# Fitting a helical minibinder to an arginine-rich surface

The binding site on the maintenance system killer protein posed a problem of charge and shape. Its exposed strands mixed long, positively charged arginines with isoleucines, a glutamate and polar backbone groups. Any partner covering such a surface must displace water and make up for the hydrogen bonds that the water supplied.

Target sequence: MNKPIHITEMRKQLDIAAIRKQLVNLKCWKLKTGDIIEYKGWLVKSGHWRGGTHRLINPNNRQIREVRDVCIFEFMGAEIYM

Starting binder sequence: PSKKEMELEDELSDLLDELHKYVGEEPKLEKYLDEFIDKFEDIDDPDPEIDLKRNLKIIREVLAKIEKELN

This is the structural model for those sequences.
């Protein structure tokens, strides 16, 4: 069980993962439906501080997803708090 | 990933960067970023080339709406 991390630290770790080309595991809510989306083993391409989002790329097929940072509730097995 | 998939991903990334530039300069345009993200999440297509082409269509439509609003 990983200790919970603050969203500010999670955002820093996402930016570091992008620079180091490290894969991330995360779970987030869809904003409008509340459905849970899980991303296992995705690359982080970039973060966008004003929009509060990060771009994820599937390394196997290059599919792209954009996730809202505030909707991420688990990162690398750690719960996210604000 | 195929060469075509990488080319499509590169183009999509460039257009997403453009979208974020617009939103960064004019925060009221955040609704268009929200529109893109919502449409992006609505359909899961297992074929990566089809998925990337669909996302390109969506981002181009969203960018066109922004251009119309600014002009």
């Amino acid at each position: 069980m990983n200790k919970p991390i603050h969203i500010t630290e999670m955002r820093k770790q996402l930016d570091i993962a992008a620079i180091r080309k490290q894969l991330v595991n995360l779970k987030c809510w869809k904003l409008k439906t509340g459905d849970i989306i899980e991303y296992k083993g995705w690359l982080v391409k970039s973060g966008h501080w004003r929009g509060g989002t990060h771009r994820l790329i599937n390394p196997n097929n290059r599919q792209i997803r954009e996730v809202r940072d505030v909707c991420i509730f688990e990162f690398m097995g750690a719960e996210i708090y604000m | 990933p195929s060469k075509k998939e990488m080319e499509l991903e590169d183009e999509l990334s460039d257009l997403l960067d453009e979208l974020h530039k617009y939103v960064g300069e004019e925060p009221k345009l955040e609704k268009y970023l929200d529109e893109f993200i919502d449409k992006f999440e609505d359909i899961d297509d297992p074929d990566p080339e089809i998925d990337l082409k669909r996302n390109l269509k969506i981002i181009r439509e969203v960018l066109a709406k922004i251009e119309k609003e600014l002009n």

The 71-residue binder had three helices. Helix 1 ran past target Arg62, Arg55 and His48, helix 2 met target Glu66, Arg68 and Lys32, and helix 3 reached target Asn61, Gln63 and Arg65. All structures and effects described here were model predictions, untested by experiment. Each design introduced one or more swaps into the parent sequence, meaning the best binder up to that point.

## The charged contacts of the helices

The first design carried Asp38Glu in helix 2, where the aspartate had formed salt bridges with target Lys32 and Arg68. Under this variant, interaction with the target was predicted to be disfavoured. No reliable bound arrangement emerged. Since the charge was conserved, the extra length of glutamate may have been responsible.

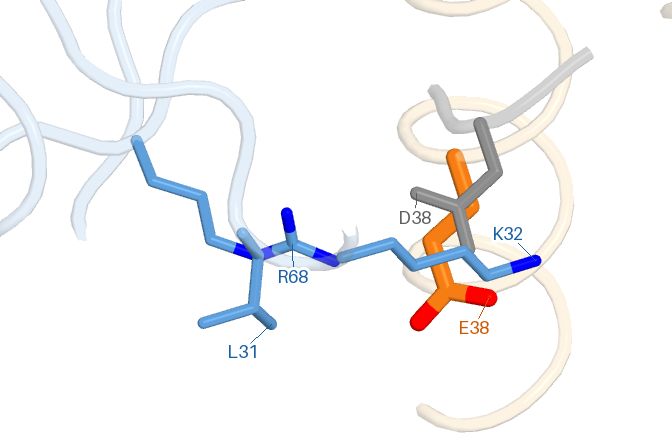
Asp38Glu near target Leu31, Lys32 and Arg68, with the old side chain in gray, the new one in orange and target residues in blue. The close-ups each come from a single predicted structure, whose polar contacts are dashed; the discussion ignores those that don't recur across predictions.

Glu9Ser replaced a helix 1 glutamate that had lain against target Arg62 and Ile64 and paired with the arginine's charge. With this swap, predicted binding rose sharply. Ser9 hydrogen-bonded to the backbone and side chain of target Arg62, while binder Asp10 took over the salt bridge. The smaller residue probably let the helix settle more snugly without sacrificing charge pairing. This design became the parent sequence.

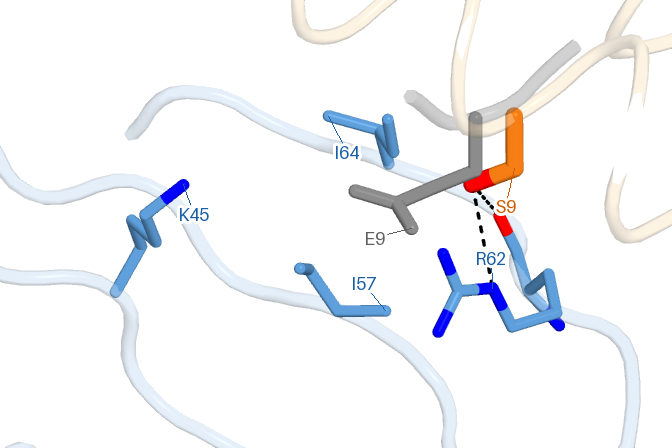
Glu9Ser beside target Ile57, Arg62 and Ile64.

Ile37Arg, Glu41Met and Asp42Leu came together in helix 2. Binder Ile37 had rested on target Glu66 and Arg68, Glu41 had engaged target Lys30, Leu31 and Arg68, and the Asp42 backbone had bonded to target Arg65. The variant was predicted to bind far worse and could not be placed with confidence. Removing acids and adding an arginine plausibly clashed with this positive patch, although no swap was isolated.

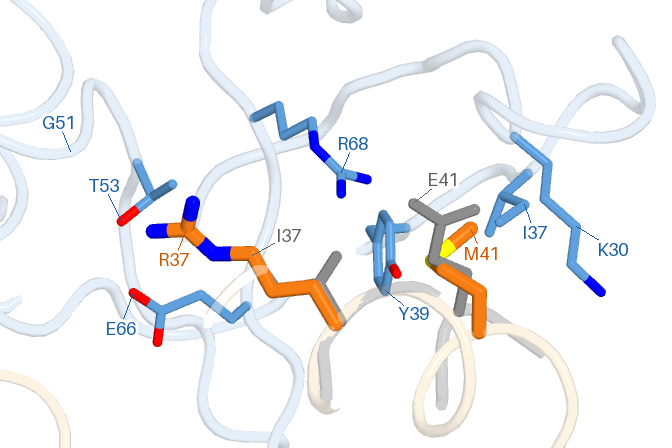
Glu41Met and Ile37Arg laid onto the earlier design's pose, near target Lys30, Glu66 and Arg68.

The next design combined Ser9Asp, His20Trp and Asp38Arg. Ser9 had bonded to target Arg62, His20 had met target His48 and Glu66, and Asp38 had paired with target Lys32 and Arg68. Interaction was predicted to be strongly disfavoured, and the model found no dependable complex. Repulsion at position 38, bulk at 20 or loss of the serine could each have contributed.

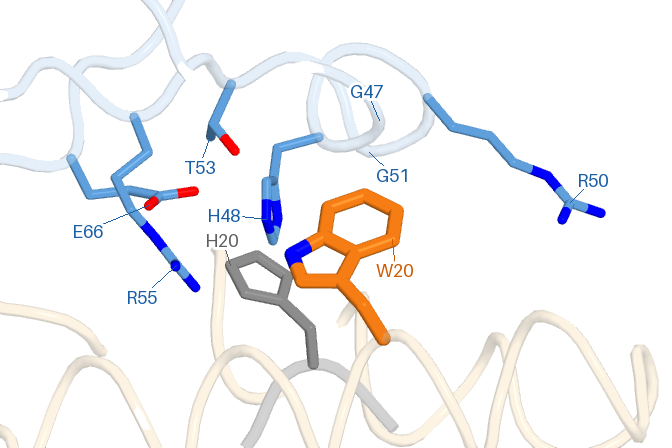
His20Trp among target His48, Thr53, Arg55 and Glu66.

Asp34Lys, Glu41Lys and Asp51Thr replaced acids that had formed salt bridges, Asp34 and Glu41 with target Arg68 and Asp51 with target Arg65. Computed binding fell far below that of the parent sequence, leaving the binder's placement uncertain. Lysines facing an arginine suggested electrostatic repulsion, but the individual effects could not be separated.

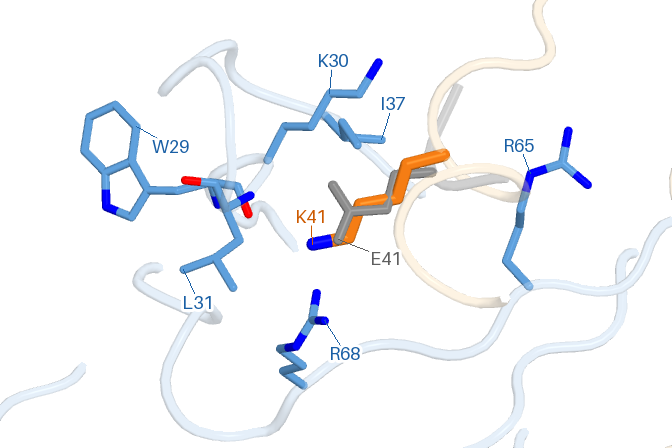
Glu41Lys laid onto the earlier design's pose, near target Lys30, Leu31 and Arg68.

## Packing across the target's strands

Leu16Gln, Ile37His and Asp51Glu altered each helix. Leu16 had leaned on target Arg55, binder Ile37 on target Glu66 and Arg68, and Asp51 on target Gln63 beside its salt bridge. The variant bound far worse in the model. Gln16 and His37 hydrogen-bonded to target Glu66, and Glu51 to target Gln63, but binder Asp34 lost its salt bridge. The new bonds perhaps failed to repay the cost of stripping water from polar groups.

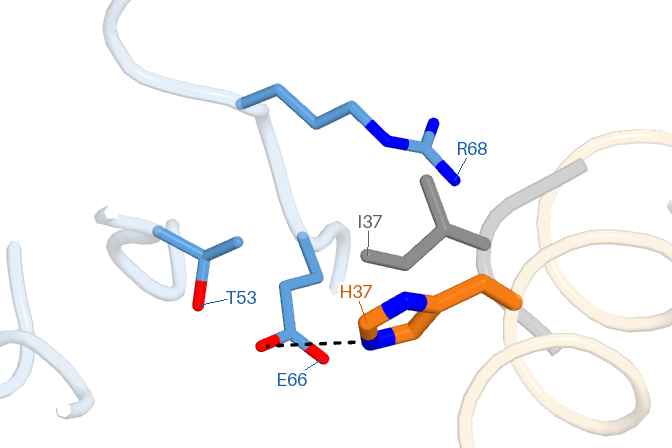
Ile37His beside target Thr53, Glu66 and Arg68.

Ile37Trp enlarged the binder side chain lying on target Glu66 and Arg68. Interaction was expected to be disfavoured. The tryptophan also reached target Thr53 and Val67, yet binder Asp38 lost its salt bridge to target Arg68, and Ser9 its bond to the target Arg62 side chain. The large ring may have shifted the binder out of register.

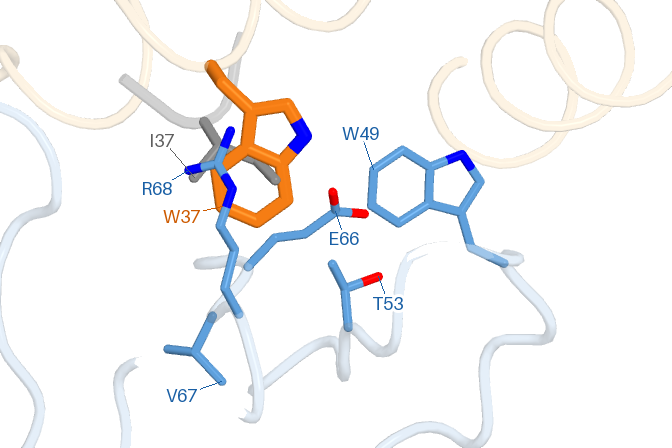
Ile37Trp with target Thr53, Glu66, Val67 and Arg68.

Asp17Pro replaced the helix 1 acid paired with target Arg55. Predicted binding dropped steeply. Proline only grazed the arginine and, lacking a backbone amide hydrogen, probably disturbed the helix as well as removing the salt bridge.

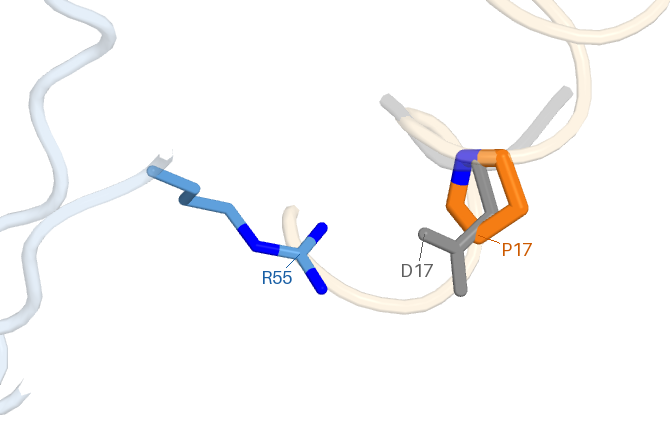
Asp17Pro opposite target Arg55.

Asp51Glu, now alone, lengthened the helix 3 residue that had touched target Gln63 and paired with target Arg65. This variant was predicted to bind much worse. Glutamate kept the salt bridge and added a hydrogen bond to target Gln63, so local contacts did not explain the result. Hydrogen bonds lost at binder Ser9 and Phe40 hinted at a wider shift.

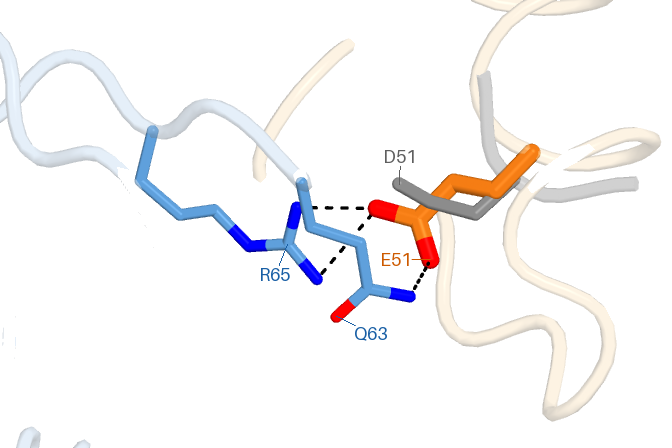
Asp51Glu beside target Gln63 and Arg65.

Glu5Thr, Asp17Ile and His20Gln ran along helix 1. Glu5 had touched target Asn61, Asp17 had paired with target Arg55, and His20 had contacted target His48 and Glu66. The model strongly disfavoured interaction and gave no trustworthy bound structure. Loss of the Asp17 salt bridge was a plausible contributor, as with proline, though the other swaps may also have mattered.

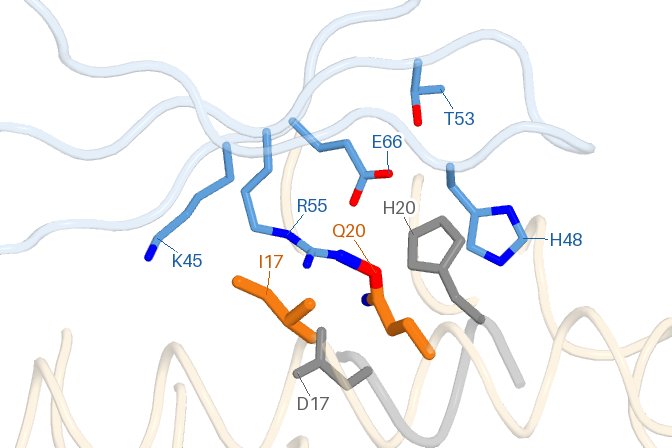
His20Gln and Asp17Ile near target His48, Arg55 and Glu66.

## The target segment from Asn61 to Glu66

Leu52Gly removed a helix 3 side chain that had only brushed target residues Asn61 to Ile64. Predicted binding went down relative to the parent sequence. Glycine made no lasting contact, and binder Pro1 parted from target Asn60. The leucine may have supported the binder's own fold, which flexible glycine would do poorly.

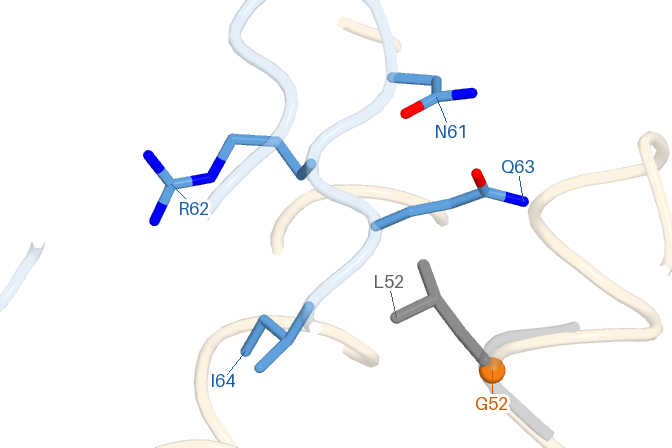
Leu52Gly near target Asn61, Arg62, Gln63 and Ile64.

Pro1Asp, Met6Tyr and Leu52His surrounded the same segment. Pro1 had rested against target Asn60, Asn61 and Arg62, while Met6 and Leu52 had made only glancing contact. The variant was computed to bind far worse. Tyr6 lay against target Arg62 and His52 against target Gln63, but Asp1 disengaged and Ser9 lost its packing and side-chain bond with target Arg62. Together the swaps seemed to have unsettled the fit around that arginine.

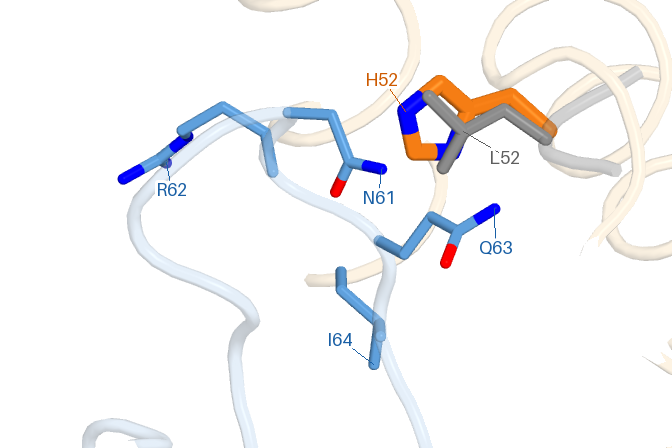
Leu52His near target Asn61, Arg62, Gln63 and Ile64.

Another design joined Asp17Ala, Ile43Tyr and Asp51Gln. The acids had paired with target Arg55 and Arg65 respectively, and the binder's loop residue Ile43 had nestled against target Ile37, Tyr39 and Arg65. Interaction was predicted to be heavily disfavoured. Ala17 and Tyr43 scarcely reached the target, and Gln51 touched only target Gln63. Lost charge pairing and loop packing were both possible causes.

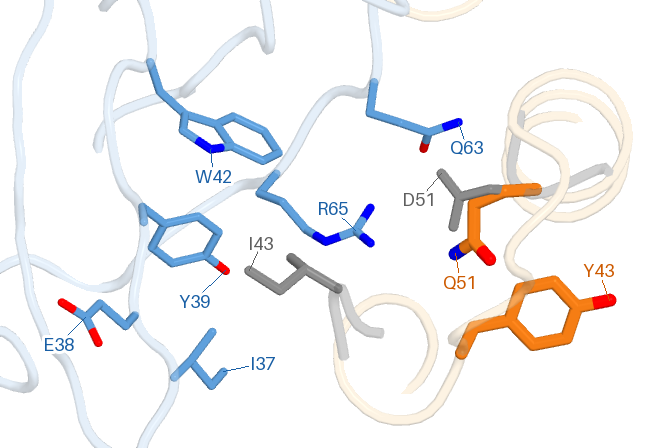
Asp51Gln and Ile43Tyr with target Ile37, Tyr39, Gln63 and Arg65.

Phe40Gln changed a helix 2 residue whose steady contact had been through its backbone, to target Arg65. Predicted binding went up. Glutamine lay along target Arg65 and Glu66 and hydrogen-bonded to the latter's backbone, although binder Glu41 lost its salt bridge. The amide probably satisfied exposed strand backbone in a way that a phenyl ring could not. Gln40 joined Ser9 in the parent sequence.

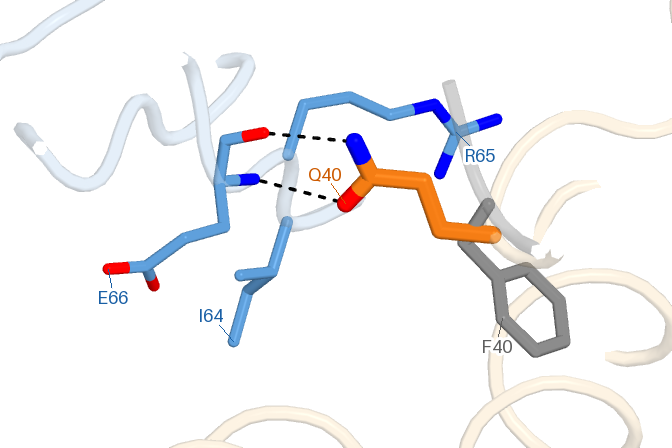
Phe40Gln against target Ile64, Arg65 and Glu66.

## The flanks at target His48 and Gln63

His20Tyr exchanged the ring that had touched target His48 and hydrogen-bonded to target Glu66. The variant was predicted to bind about as well, and the parent sequence was kept. Tyrosine preserved those contacts and added a bond to target Thr53, suggesting that either polar ring suited the site.

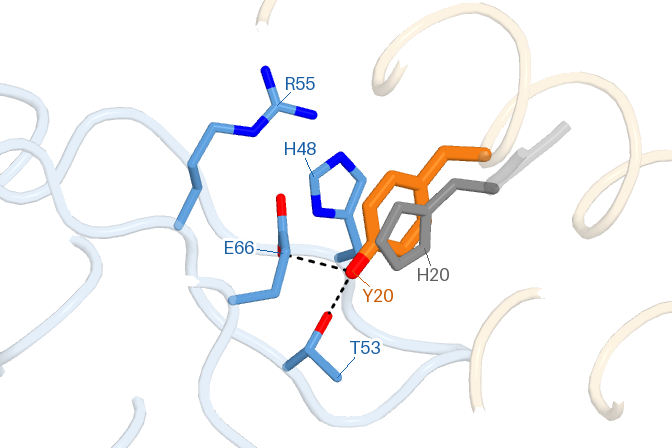
His20Tyr among target His48, Thr53, Arg55 and Glu66.

Asp51Gln, this time alone, neutralized the acid that had bonded to target Gln63 and paired with target Arg65. Interaction was expected to be essentially unaffected, and the swap was not retained. Glutamine still touched target Gln63 and hydrogen-bonded to target Arg65, while binder Glu41 regained its salt bridge. Charge at position 51 thus appeared dispensable, at least in this parent sequence.

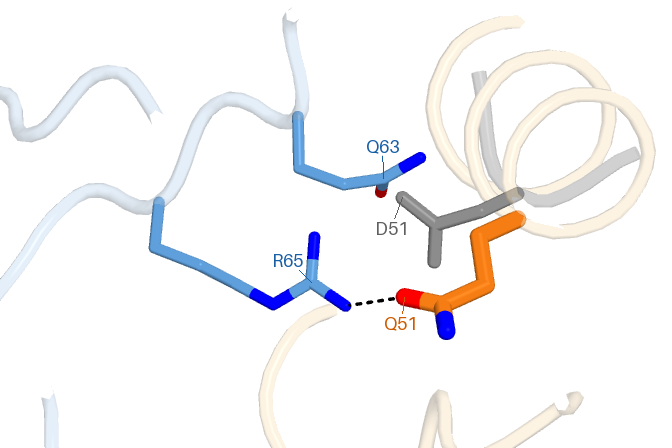
Asp51Gln beside target Gln63 and Arg65.

Pro48Gln replaced a proline at the start of helix 3 that had rested on target Asn61. Modelled binding declined. Glutamine touched target Asn61 and Gln63, but binder Glu5 lost contact with that asparagine. Proline's rigidity may have helped to position this corner of the binder.

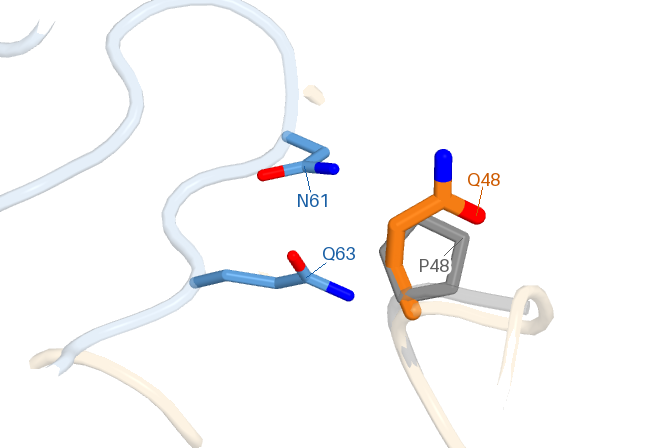
Pro48Gln near target Asn61 and Gln63.

Met6Ile, Gly24Asp and Arg54Lys came as a set. Met6 had lain against target Arg62, whereas the other two had made no persistent contact. The variant was predicted to bind better, and all three swaps entered the parent sequence. Asp24 hydrogen-bonded to target His48, which also gained contacts from binder Val23 and the His20 backbone. Ile6 only skimmed the target and Lys54 had no steady partner, so the gain may have arisen around target His48, though no swap was tested alone.

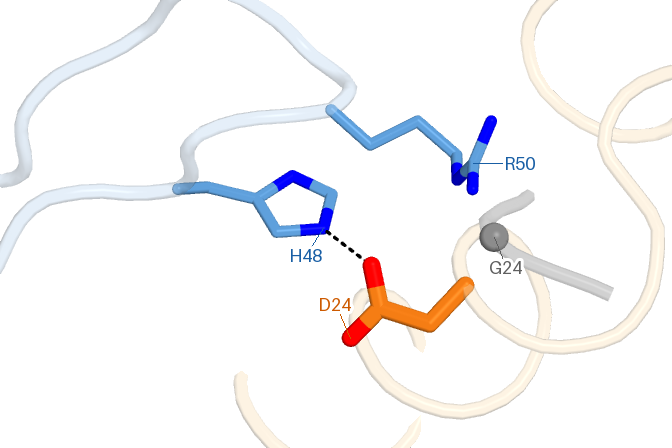
Gly24Asp beside target His48 and Arg50.

His20Tyr, Asp24Tyr and Asp34Glu followed. His20 had bonded to target His48, Arg55 and Glu66, Asp24 to target His48, and Asp34 to target Arg68. Predicted interaction was about unchanged, so the parent sequence stood. Tyr20 bonded to target Thr53 and Glu66, Tyr24 engaged target Arg50, and Glu34 kept the salt bridge. The gains and losses apparently balanced.

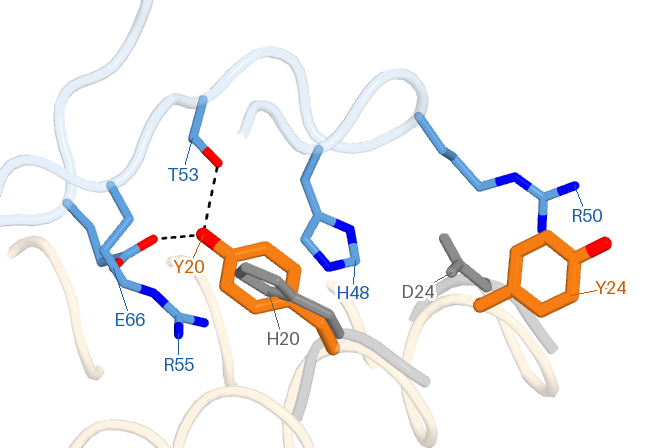
His20Tyr and Asp24Tyr near target His48, Arg50, Thr53 and Glu66.

## The interface as a whole

The best design carried Met6Ile, Glu9Ser, Gly24Asp, Phe40Gln and Arg54Lys. It was predicted to bind far better than the starting sequence, with a confidently modelled interface.

Its sequence was: PSKKEIELSDELSDLLDELHKYVDEEPKLEKYLDEFIDKQEDIDDPDPEIDLKKNLKIIREVLAKIEKELN

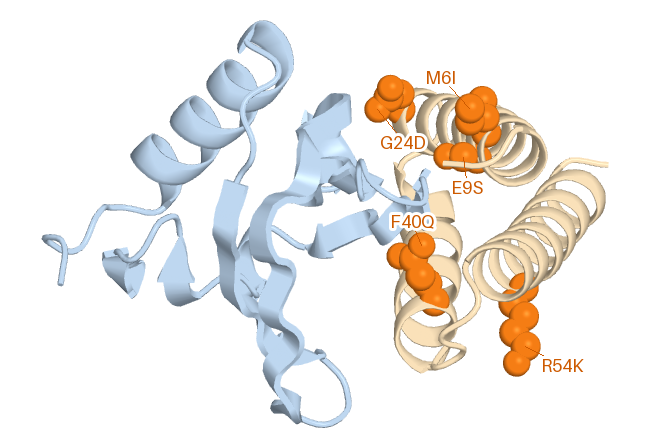
The whole final complex, with the target in pale blue, the binder in pale orange and side chains that differ from the start as orange spheres.

The predictions favoured a binder that met the target's arginines with acids: Asp10 for target Arg62, Asp17 for target Arg55, and Asp34, Asp38 and Glu41 for target Arg68. The clearest individual gains came from neutral polar side chains that reached the target's backbone, a small serine at position 9 and a glutamine at 40. Aliphatic residues of moderate size at binder positions 12, 16 and 37 supplied packing. Binder position 20 accepted histidine or tyrosine, 51 accepted aspartate or glutamine, and a side chain at 24 may have helped by reaching target His48 or Arg50.

The predictions argued against swap sets that placed positive charge opposite target Arg68, and against proline at binder position 17, tryptophan at 37, glutamate at 38 or 51, and the replacements tried for Pro48 and Leu52. Added contacts often accompanied weaker predicted binding, so what the models favoured was a side chain that suited its own site and also fitted the interface as a whole.